Shaping a nanobody to an HNH endonuclease

This site, on an HNH endonuclease from Bacteroidota, poses a problem of mixed chemistry. Aromatic and aliphatic side chains lie among acids, amides, a lysine and exposed backbone, so a binder has to cover greasy surface without leaving polar groups stranded.

The target: MADYLKQKELYIKQYPQAKNWLNQCVICQEIGYKPEMPENIYPGVLAQNIRKLFKPLPVNEHGICAQCAAYIHNI

The starting nanobody: EVQLVESGGGLVQAGESLRLSCAASGSLSGRRMGGWYRQPPGKQREGVAAIFRSGFKVYAESVKGRFAISKANAKNTVYLQMNSLRPEDTAVYYCKVRDGSDDYWGQGTQVTVSS

In silico complex, binder last:
């Protein structure tokens, strides 16, 4: 209930194709969808379901999300 | 709702040590970061140290080598060990926790370092 990362991990286990469209930050370990994910992907309503359960999470070339990169740069 | 309780502040002499604790209550869905900020008298709040879910740590240049951040995940607690304290470390110290997309702040604890 309280651990939303566990809920996201369970979703990925049930629908492994979703993993291709997800990022995970190597610093904070947040999981979100790739901003470049198309509106429609196989199978069926997968993109729609991913957008319901995840927020977009852009990561840089090192796999670090924007929030972590900014924090580390500015501290 | 998450509530943060800070402890460990006080008055010390230069060169001494203090350990700050920040215990989180309630259900955390997934703590991304725990950290410490401080507001010196008459100045803006500034970042001091952070520890991220992966265990990665970052420190402000002014505290590197003197302060050490750590966490106890089972207790939902973040610690700041402050060694070799200086008068310029005098500030109200605030705990911050990021859980999911939300930031939570403590009420602050006073640290005063006399010469």
């Amino acid at each position: 209930m309280a651990d939303y990362l566990k809920q996201k991990e369970l979703y990925i286990k049930q629908y492994p194709q979703a993993k291709n469209w997800l990022n995970q930050c190597v610093i904070c370990q947040e999981i979100g969808y790739k901003p470049e994910m198309p509106e429609n992907i196989y199978p069926g309503v997968l993109a729609q379901n991913i957008r319901k359960l995840f927020k977009p999470l852009p990561v840089n070339e090192h796999g670090i999300c924007a929030q972590c990169a900014a924090y580390i740069h500015n501290i | 709702e998450v509530q943060l309780v800070e402890s460990g502040g006080g008055l010390v002499q230069a060169g001494e040590s203090l350990r700050l604790s920040c215990a989180a209550s309630g259900s955390l869905s997934g703590r991304r970061m725990g950290g410490w900020y401080r507001q010196p008298p008459g100045k803006q709040r500034e970042g001091v140290a952070a520890i991220f879910r992966s265990g990665f740590k970052v420190y402000a240049e002014s505290v590197k080598g003197r302060f050490a951040i750590s966490k106890a995940n089972a207790k939902n607690t973040v610690y700041l060990q402050m060694n070799s304290l200086r008068p310029e470390d005098t500030a109200v110290y605030y705990c911050k926790v990021r859980d999911g997309s939300d930031d939570y702040w403590g009420q602050g604890t006073q640290v005063t370092v006399s010469s």

Residues are numbered sequentially along each chain, without an antibody numbering scheme. Every structure and binding effect here is a computed prediction, and none is an experimental finding. Each trial makes substitutions in the best binder so far, called the incumbent, and is compared with it.

Q: The binder's Tyr59, in CDR2, only grazes target Ile75. Is Tyr59Gln predicted to be affinity-enhancing, affinity-reducing or affinity-neutral?

A: Affinity-neutral, in the prediction. Glutamine grazes Ile75 too, so the ring probably contributes little. The starting design remains the incumbent.

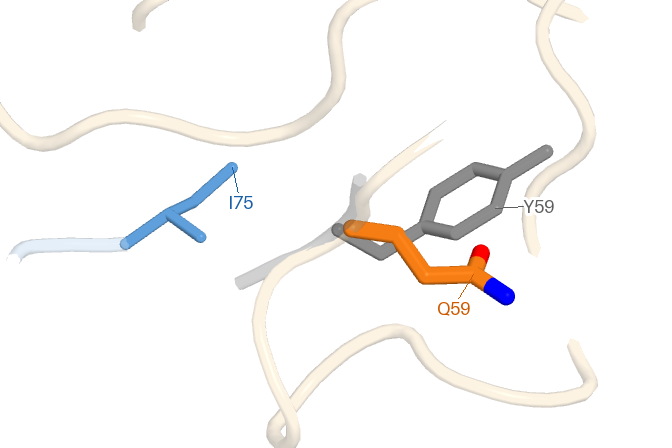
Tyr59Gln beside target Ile75, with the old side chain gray, the new one orange and target residues blue. Only one of the repeated predictions is pictured each time, with dashes for its possible hydrogen bonds; the text goes by what most predictions agree on, which may be fewer bonds.

Q: In the binder's CDR2, Ala50 rests on target Tyr71, and Phe56 on target Ile27 and Ile72. Is Ala50Gly/Phe56Gln predicted to be deleterious to binding?

A: Yes, severely so in the model, and the pair is dropped. No reliable complex emerges. Removing a methyl group and trading a ring for an amide probably strips hydrophobic cover, though the blame cannot be divided.

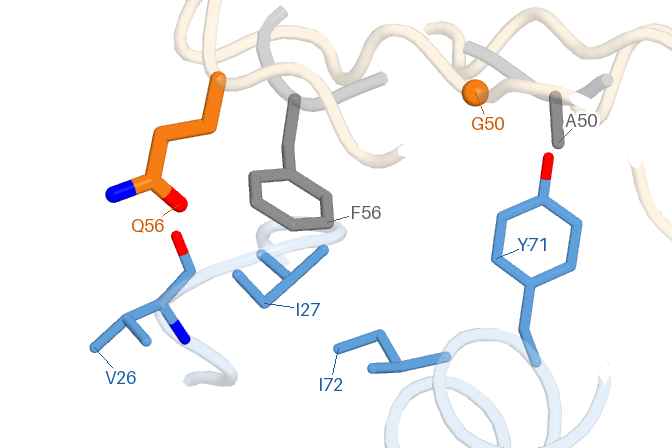
Ala50Gly/Phe56Gln with target Val26, Ile27, Tyr71 and Ile72.

Q: Tyr59Met replaces the binder's ring at the edge of target Ile75 with a flexible thioether. Is predicted binding better or worse?

A: Worse; predicted binding drops and the incumbent stays. Methionine still skims Ile75, while binder Val58 leaves target Tyr71 and binder Phe52 reaches target Ile72. These shifts offer no clear explanation.

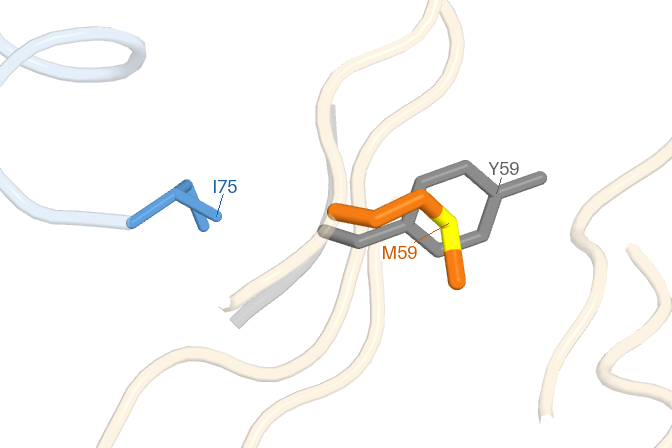
Tyr59Met beside target Ile75.

Q: The binder's Ser101, in CDR3, hydrogen-bonds to target Lys55. What would you expect from Ser101Asp?

A: Expect stronger binding; this becomes the incumbent. Aspartate forms a salt bridge with Lys55, and the paired charges likely account for the gain. Binder Phe52 also reaches target Ile72, although binder Arg32 loses its hydrogen bond to target Gln67, and binder Tyr37 and Ala50 stop packing against target Tyr71.

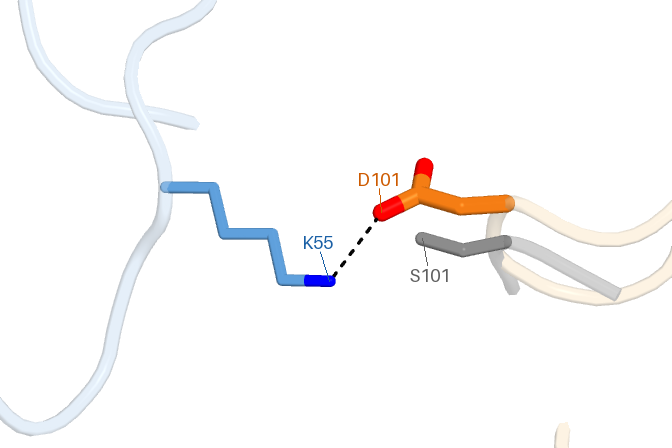
Ser101Asp beside target Lys55.

Q: The binder's Arg53, in CDR2, forms a salt bridge with target Asp3 and lies against Leu5, Cys28 and Gln29. How would Arg53Leu change the modelled interaction?

A: It would weaken it, in the model, so arginine stays. Leucine keeps Cys28 and Gln29 but loses Asp3 and Leu5. It probably lacks both the reach and the charge for this pocket.

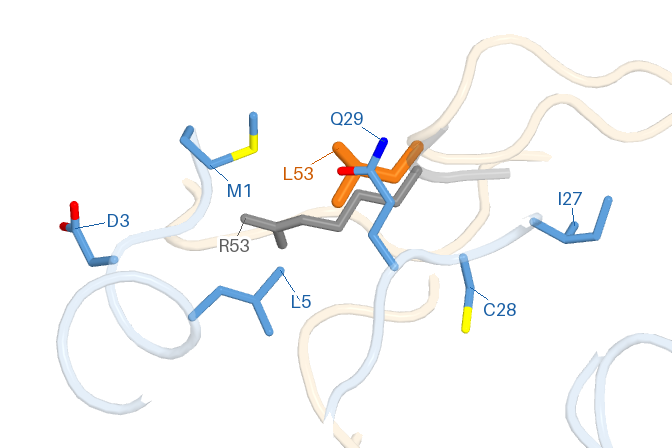
Arg53Leu with target Asp3, Leu5, Cys28 and Gln29.

Q: The binder's Gly30, in CDR1, brushes target Tyr4, and its Asp103, in CDR3, hydrogen-bonds to target Tyr71. Does Gly30Leu/Asp103Leu raise, lower or preserve predicted binding?

A: It lowers predicted binding and is set aside. Leu30 finds no lasting partner, Leu103 merely skims Tyr71, and binder Ser29 loses a backbone hydrogen bond to Tyr4. Either substitution could be responsible, since neither leucine gains much packing in return.

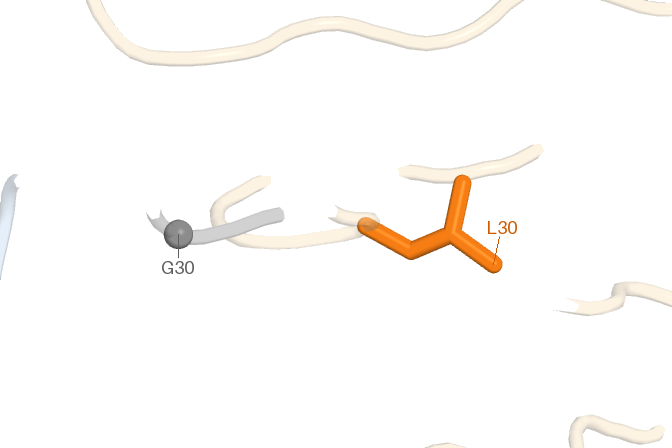
Gly30Leu, with the old binder overlaid on the new pose and no target residue near enough to draw.

Q: Tyr59Phe removes the hydroxyl from the binder's ring near target Ile75. How is its computed effect on affinity categorised?

A: The computed effect is neutral, and the incumbent stands. The faint contact with Ile75 persists, suggesting that the hydroxyl is dispensable.

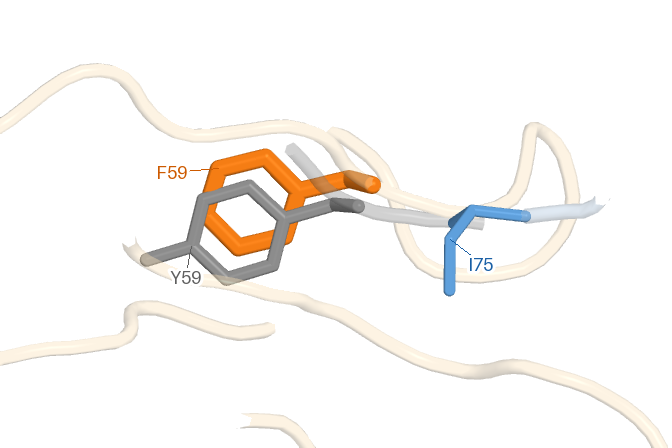
Tyr59Phe beside target Ile75.

Q: The binder's Arg32, in CDR1, lies against target Cys28 and Glu30 and forms a salt bridge with the latter. Is Arg32Leu predicted to be deleterious?

A: Yes, the predicted loss is large, and arginine is retained. The variant has no dependable docking arrangement. A shorter, nonpolar side chain probably fits poorly beside an acid, where arginine offers both packing and polar bonds.

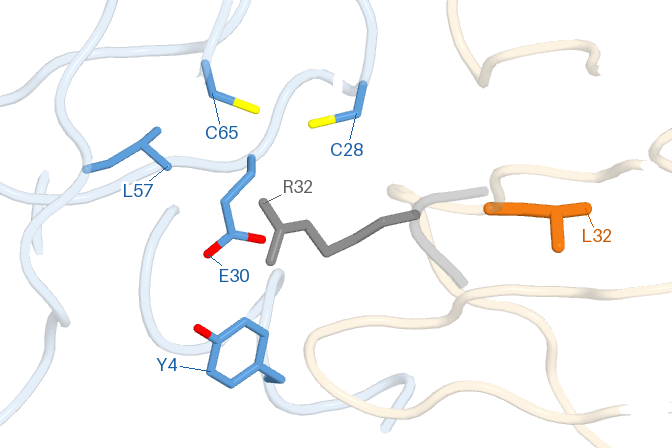
Arg32Leu with target Tyr4, Cys28, Glu30 and Cys65.

Q: Tyr59Leu puts a branched aliphatic group where the binder's ring skims target Ile75. Is the variant modelled to bind better or worse?

A: Neither; modelled binding is about the same, so tyrosine stays. Leucine makes the same marginal contact. This position appears fairly tolerant, with methionine an unexplained exception.

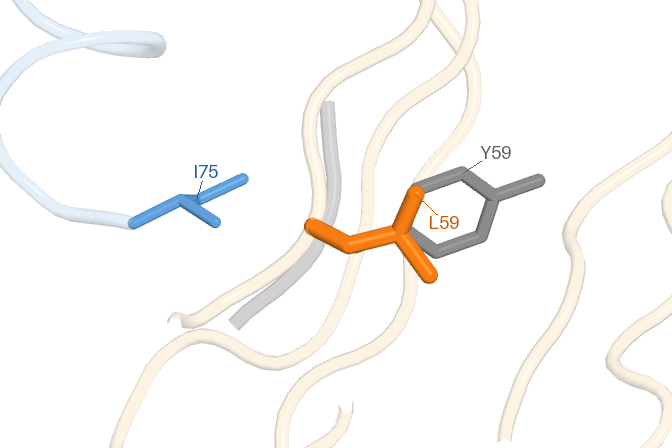
Tyr59Leu beside target Ile75.

Q: The binder's Arg98, in CDR3, lies against target Gln67 and Tyr71. What would you expect from Arg98Asn?

A: Expect roughly unchanged binding, and no new incumbent. Asparagine packs against Tyr71 and hydrogen-bonds to it. Binder Arg32 takes over at Gln67 while giving up its salt bridge to target Glu30, and binder Ala50 reaches target Ile75. The gains and losses plausibly cancel.

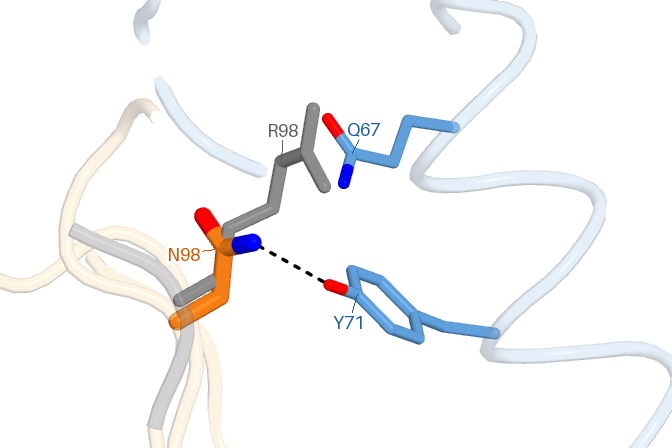
Arg98Asn with target Gln67 and Tyr71.

Q: The binder's Gly30 brushes target Tyr4. Its Ser54, in CDR2, nestles against target Ile27 and Gln29, hydrogen-bonding to the Ile27 backbone through both side chain and main chain. How would Gly30Thr/Ser54Arg change the predicted interaction?

A: It would greatly weaken the predicted interaction, and the pair is discarded. No trustworthy pose remains. Arginine may be too bulky for so close an approach, but threonine could also contribute.

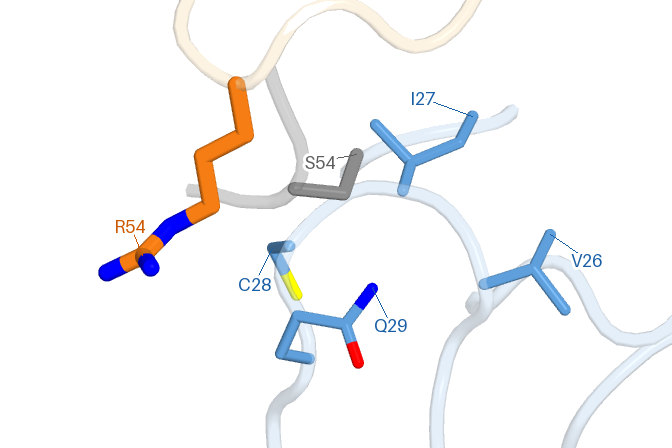
Ser54Arg with target Val26, Ile27, Cys28 and Gln29.

Q: Ser54Leu changes only the binder's serine that bonds to the backbone of target Ile27. Does it raise, lower or preserve computed binding?

A: It lowers computed binding sharply, so serine stays. Again the complex cannot be placed reliably, and this time position 54 alone is responsible. Leucine has no hydroxyl to offer, and its bulk probably holds the two backbones apart.

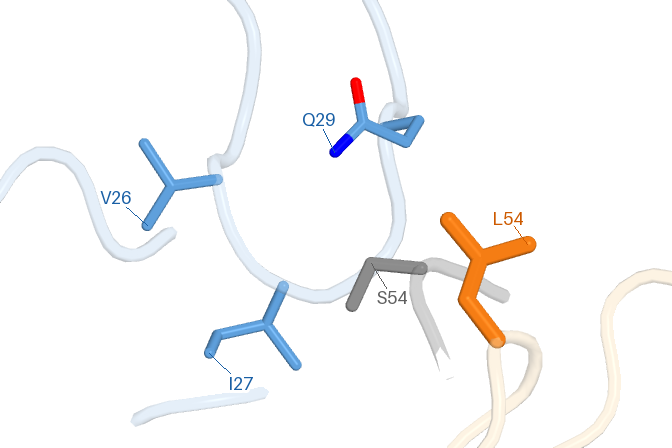
Ser54Leu with target Val26, Ile27 and Gln29.

Q: In the binder's CDR2, Lys57 has no lasting target contact and Val58 rests on target Ile75. Is Lys57Ile/Val58Ala predicted to enhance, reduce or leave affinity unchanged?

A: It is predicted to enhance affinity, and both substitutions enter the incumbent. Ile57 stays clear of the target and Ala58 still meets Ile75. Binder Tyr37 and Ala50 return to target Tyr71, and binder Arg32 bonds to target Gln67 again, while binder Phe52 leaves target Ile72. A smaller residue at 58 may let this face settle closer, but neither substitution is tested alone.

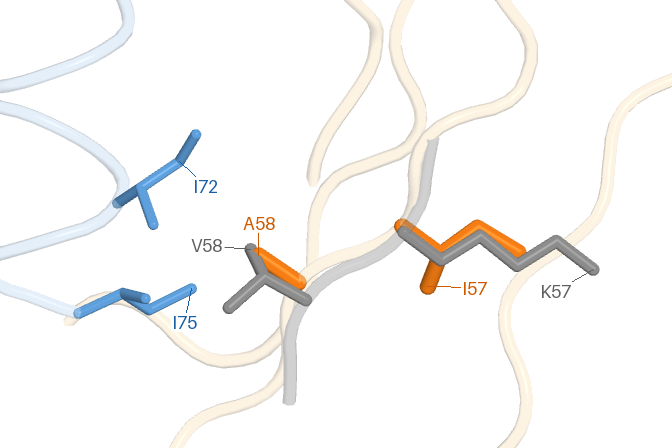
Lys57Ile/Val58Ala with target Ile72 and Ile75.

Q: The binder's Arg32 touches target Cys28, pairs with Glu30 and hydrogen-bonds to Gln67. Its Phe52, in CDR2, sits among target Ile27, Cys28, Cys68 and Tyr71. Is Arg32Ile/Phe52Trp deleterious in the model?

A: Yes, strongly so in the model, and the incumbent holds. No credible bound pose is found. Losing Arg32 may suffice, given the leucine result, so whether tryptophan overfills the hollow remains open.

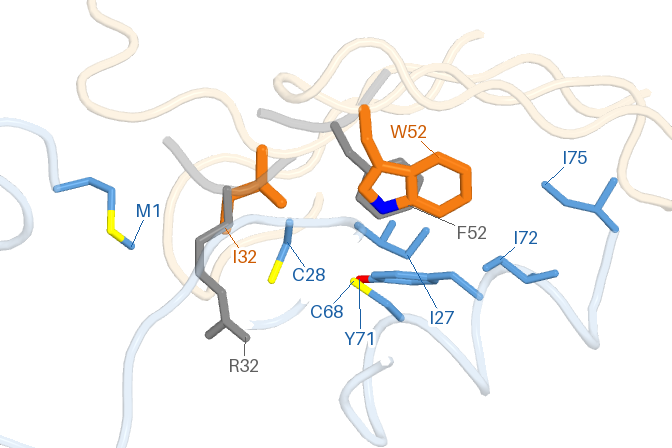
Arg32Ile/Phe52Trp with target Ile27, Cys28, Cys68 and Tyr71.

Q: The binder's Ala58 rests on target Ile75. Is the Ala58Thr variant predicted to bind better or worse?

A: Worse; predicted binding falls and alanine stays. Threonine still meets Ile75, so the contacts do not explain the drop. Its branching or its hydroxyl may be unwelcome against a hydrocarbon surface.

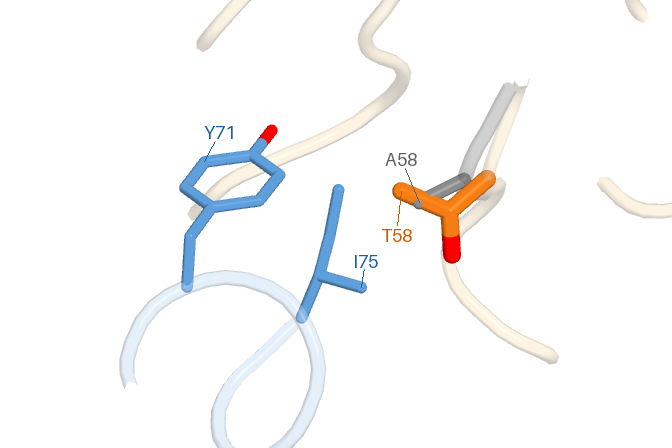
Ala58Thr with target Tyr71 and Ile75.

Q: The binder's Ser29, in CDR1, lies against target Tyr4, with a hydrogen bond between their backbones. What would you expect from Ser29Glu?

A: Expect much the same binding; serine is kept. Glutamate makes no stable contact, and binder Gly100 also loses its backbone hydrogen bond to Tyr4. These peripheral bonds seem to be worth little.

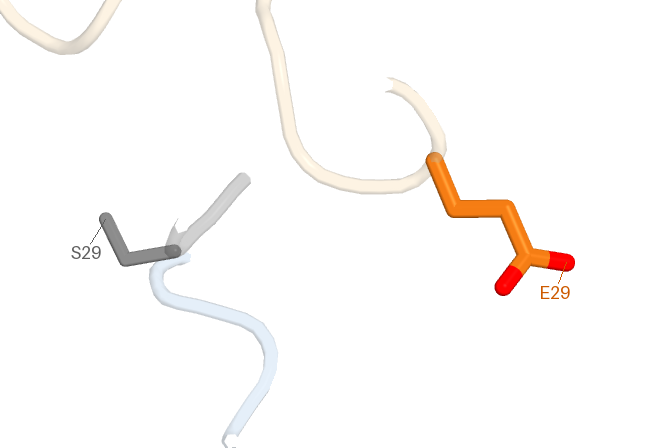
Ser29Glu, with the old binder overlaid on the new pose and no target residue near enough to draw.

Q: The binder's Arg53 pairs with target Asp3, hydrogen-bonds to Gln29 and touches Leu5 and Cys28. How would Arg53Glu change the computed interaction?

A: It would weaken the computed interaction greatly, and it is not adopted. Glutamate keeps only the packing against Cys28 and Gln29. Leucine loses the salt bridge too, so the steeper fall here probably reflects an added negative charge near Asp3.

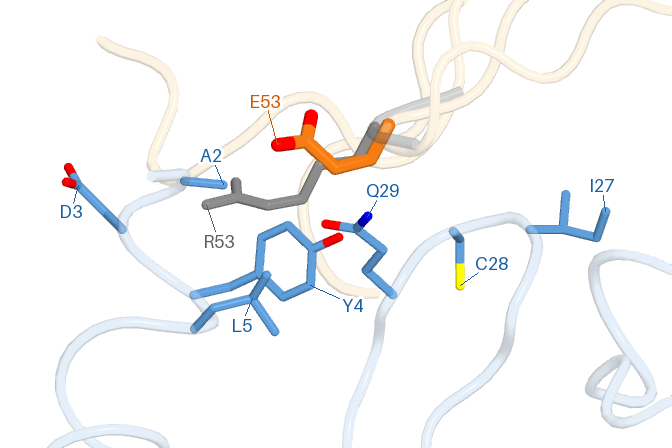
Arg53Glu with target Asp3, Leu5, Cys28 and Gln29.

Q: The binder's Asp99, in CDR3, makes no lasting contact with the target. Does Asp99Ile raise, lower or preserve predicted binding?

A: It raises predicted binding and joins the incumbent. Isoleucine packs against target Tyr4, while binder Ser29 loses its backbone bond there. Replacing an unpaired charge with hydrocarbon beside an aromatic ring is the likely benefit.

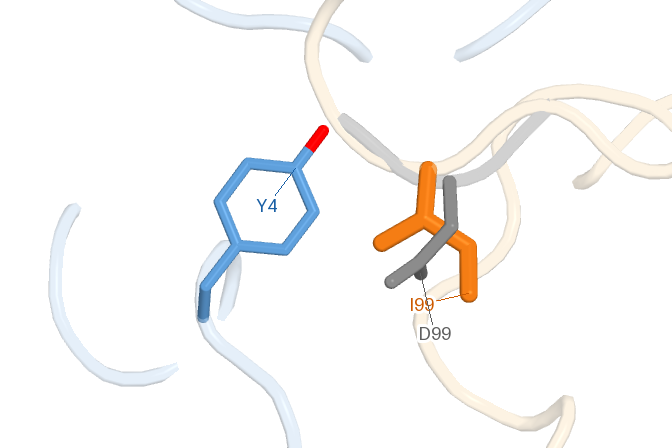
Asp99Ile beside target Tyr4.

Q: The binder's Gly30 lightly brushes target Asp3, Tyr4 and Leu5. Is Gly30Pro modelled as affinity-enhancing, affinity-reducing or affinity-neutral?

A: Affinity-reducing, as modelled, so glycine stays. Proline skims only Tyr4. Binder Tyr37 and Ala50 slide from target Tyr71 to Ile75, and binder Arg32 loses its bond to target Gln67. The loop may need glycine's backbone freedom, which would also fit the paired trials with leucine and threonine here.

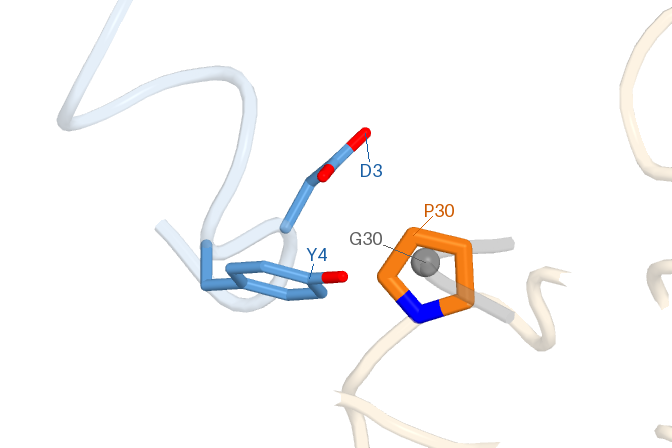
Gly30Pro with target Asp3 and Tyr4.

The best design overall carries Lys57Ile/Val58Ala/Asp99Ile/Ser101Asp. It is predicted to bind far better than the starting nanobody, and its interface is modelled with confidence.

Its sequence: EVQLVESGGGLVQAGESLRLSCAASGSLSGRRMGGWYRQPPGKQREGVAAIFRSGFIAYAESVKGRFAISKANAKNTVYLQMNSLRPEDTAVYYCKVRIGDDDYWGQGTQVTVSS

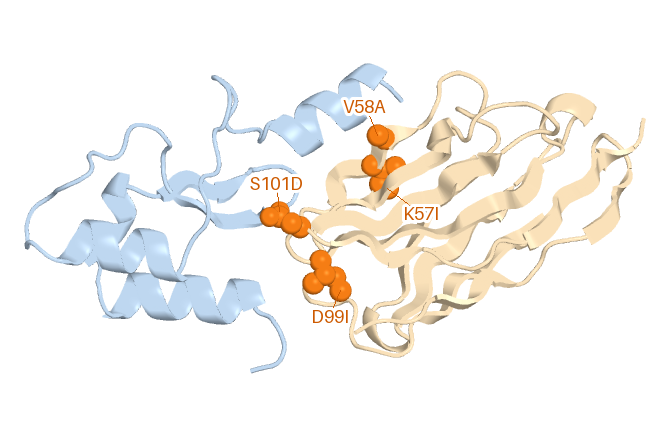
The whole final complex, with the target pale blue, the binder pale orange and the side chains that differ from the start as orange spheres.

What the predictions favor for this target is a hydrophobic center bordered by well-matched polar groups. The binder's Phe52 and Phe56 cover the patch formed by target Ile27, Cys28, Cys68, Tyr71 and Ile72, while binder Met33, Tyr37 and Ala50 gather on Tyr71. Binder position 54 favors a small hydrogen-bonding residue, with serine reaching the backbone of target Val26 and Ile27.

Around that center, the predictions favor arginine at binder position 32, facing target Glu30 and Gln67, and at 53, against target Leu5 and Gln29, although its salt bridge to Asp3 is absent from the final model. They favor aspartate at 101 for target Lys55, despite the nearby like charge of Glu30, and isoleucine at 99 for target Tyr4. Alanine suits 58, against target Ile75, and is carried together with Ile57. Binder positions 29, 59 and 98 tolerate some change, with no predicted gain.

The predictions argue against bulk at binder position 54, leucine in place of Arg32 or Arg53, an acid at 53, proline at 30, threonine at 58, methionine at 59, and giving up Ala50 and Phe56 together.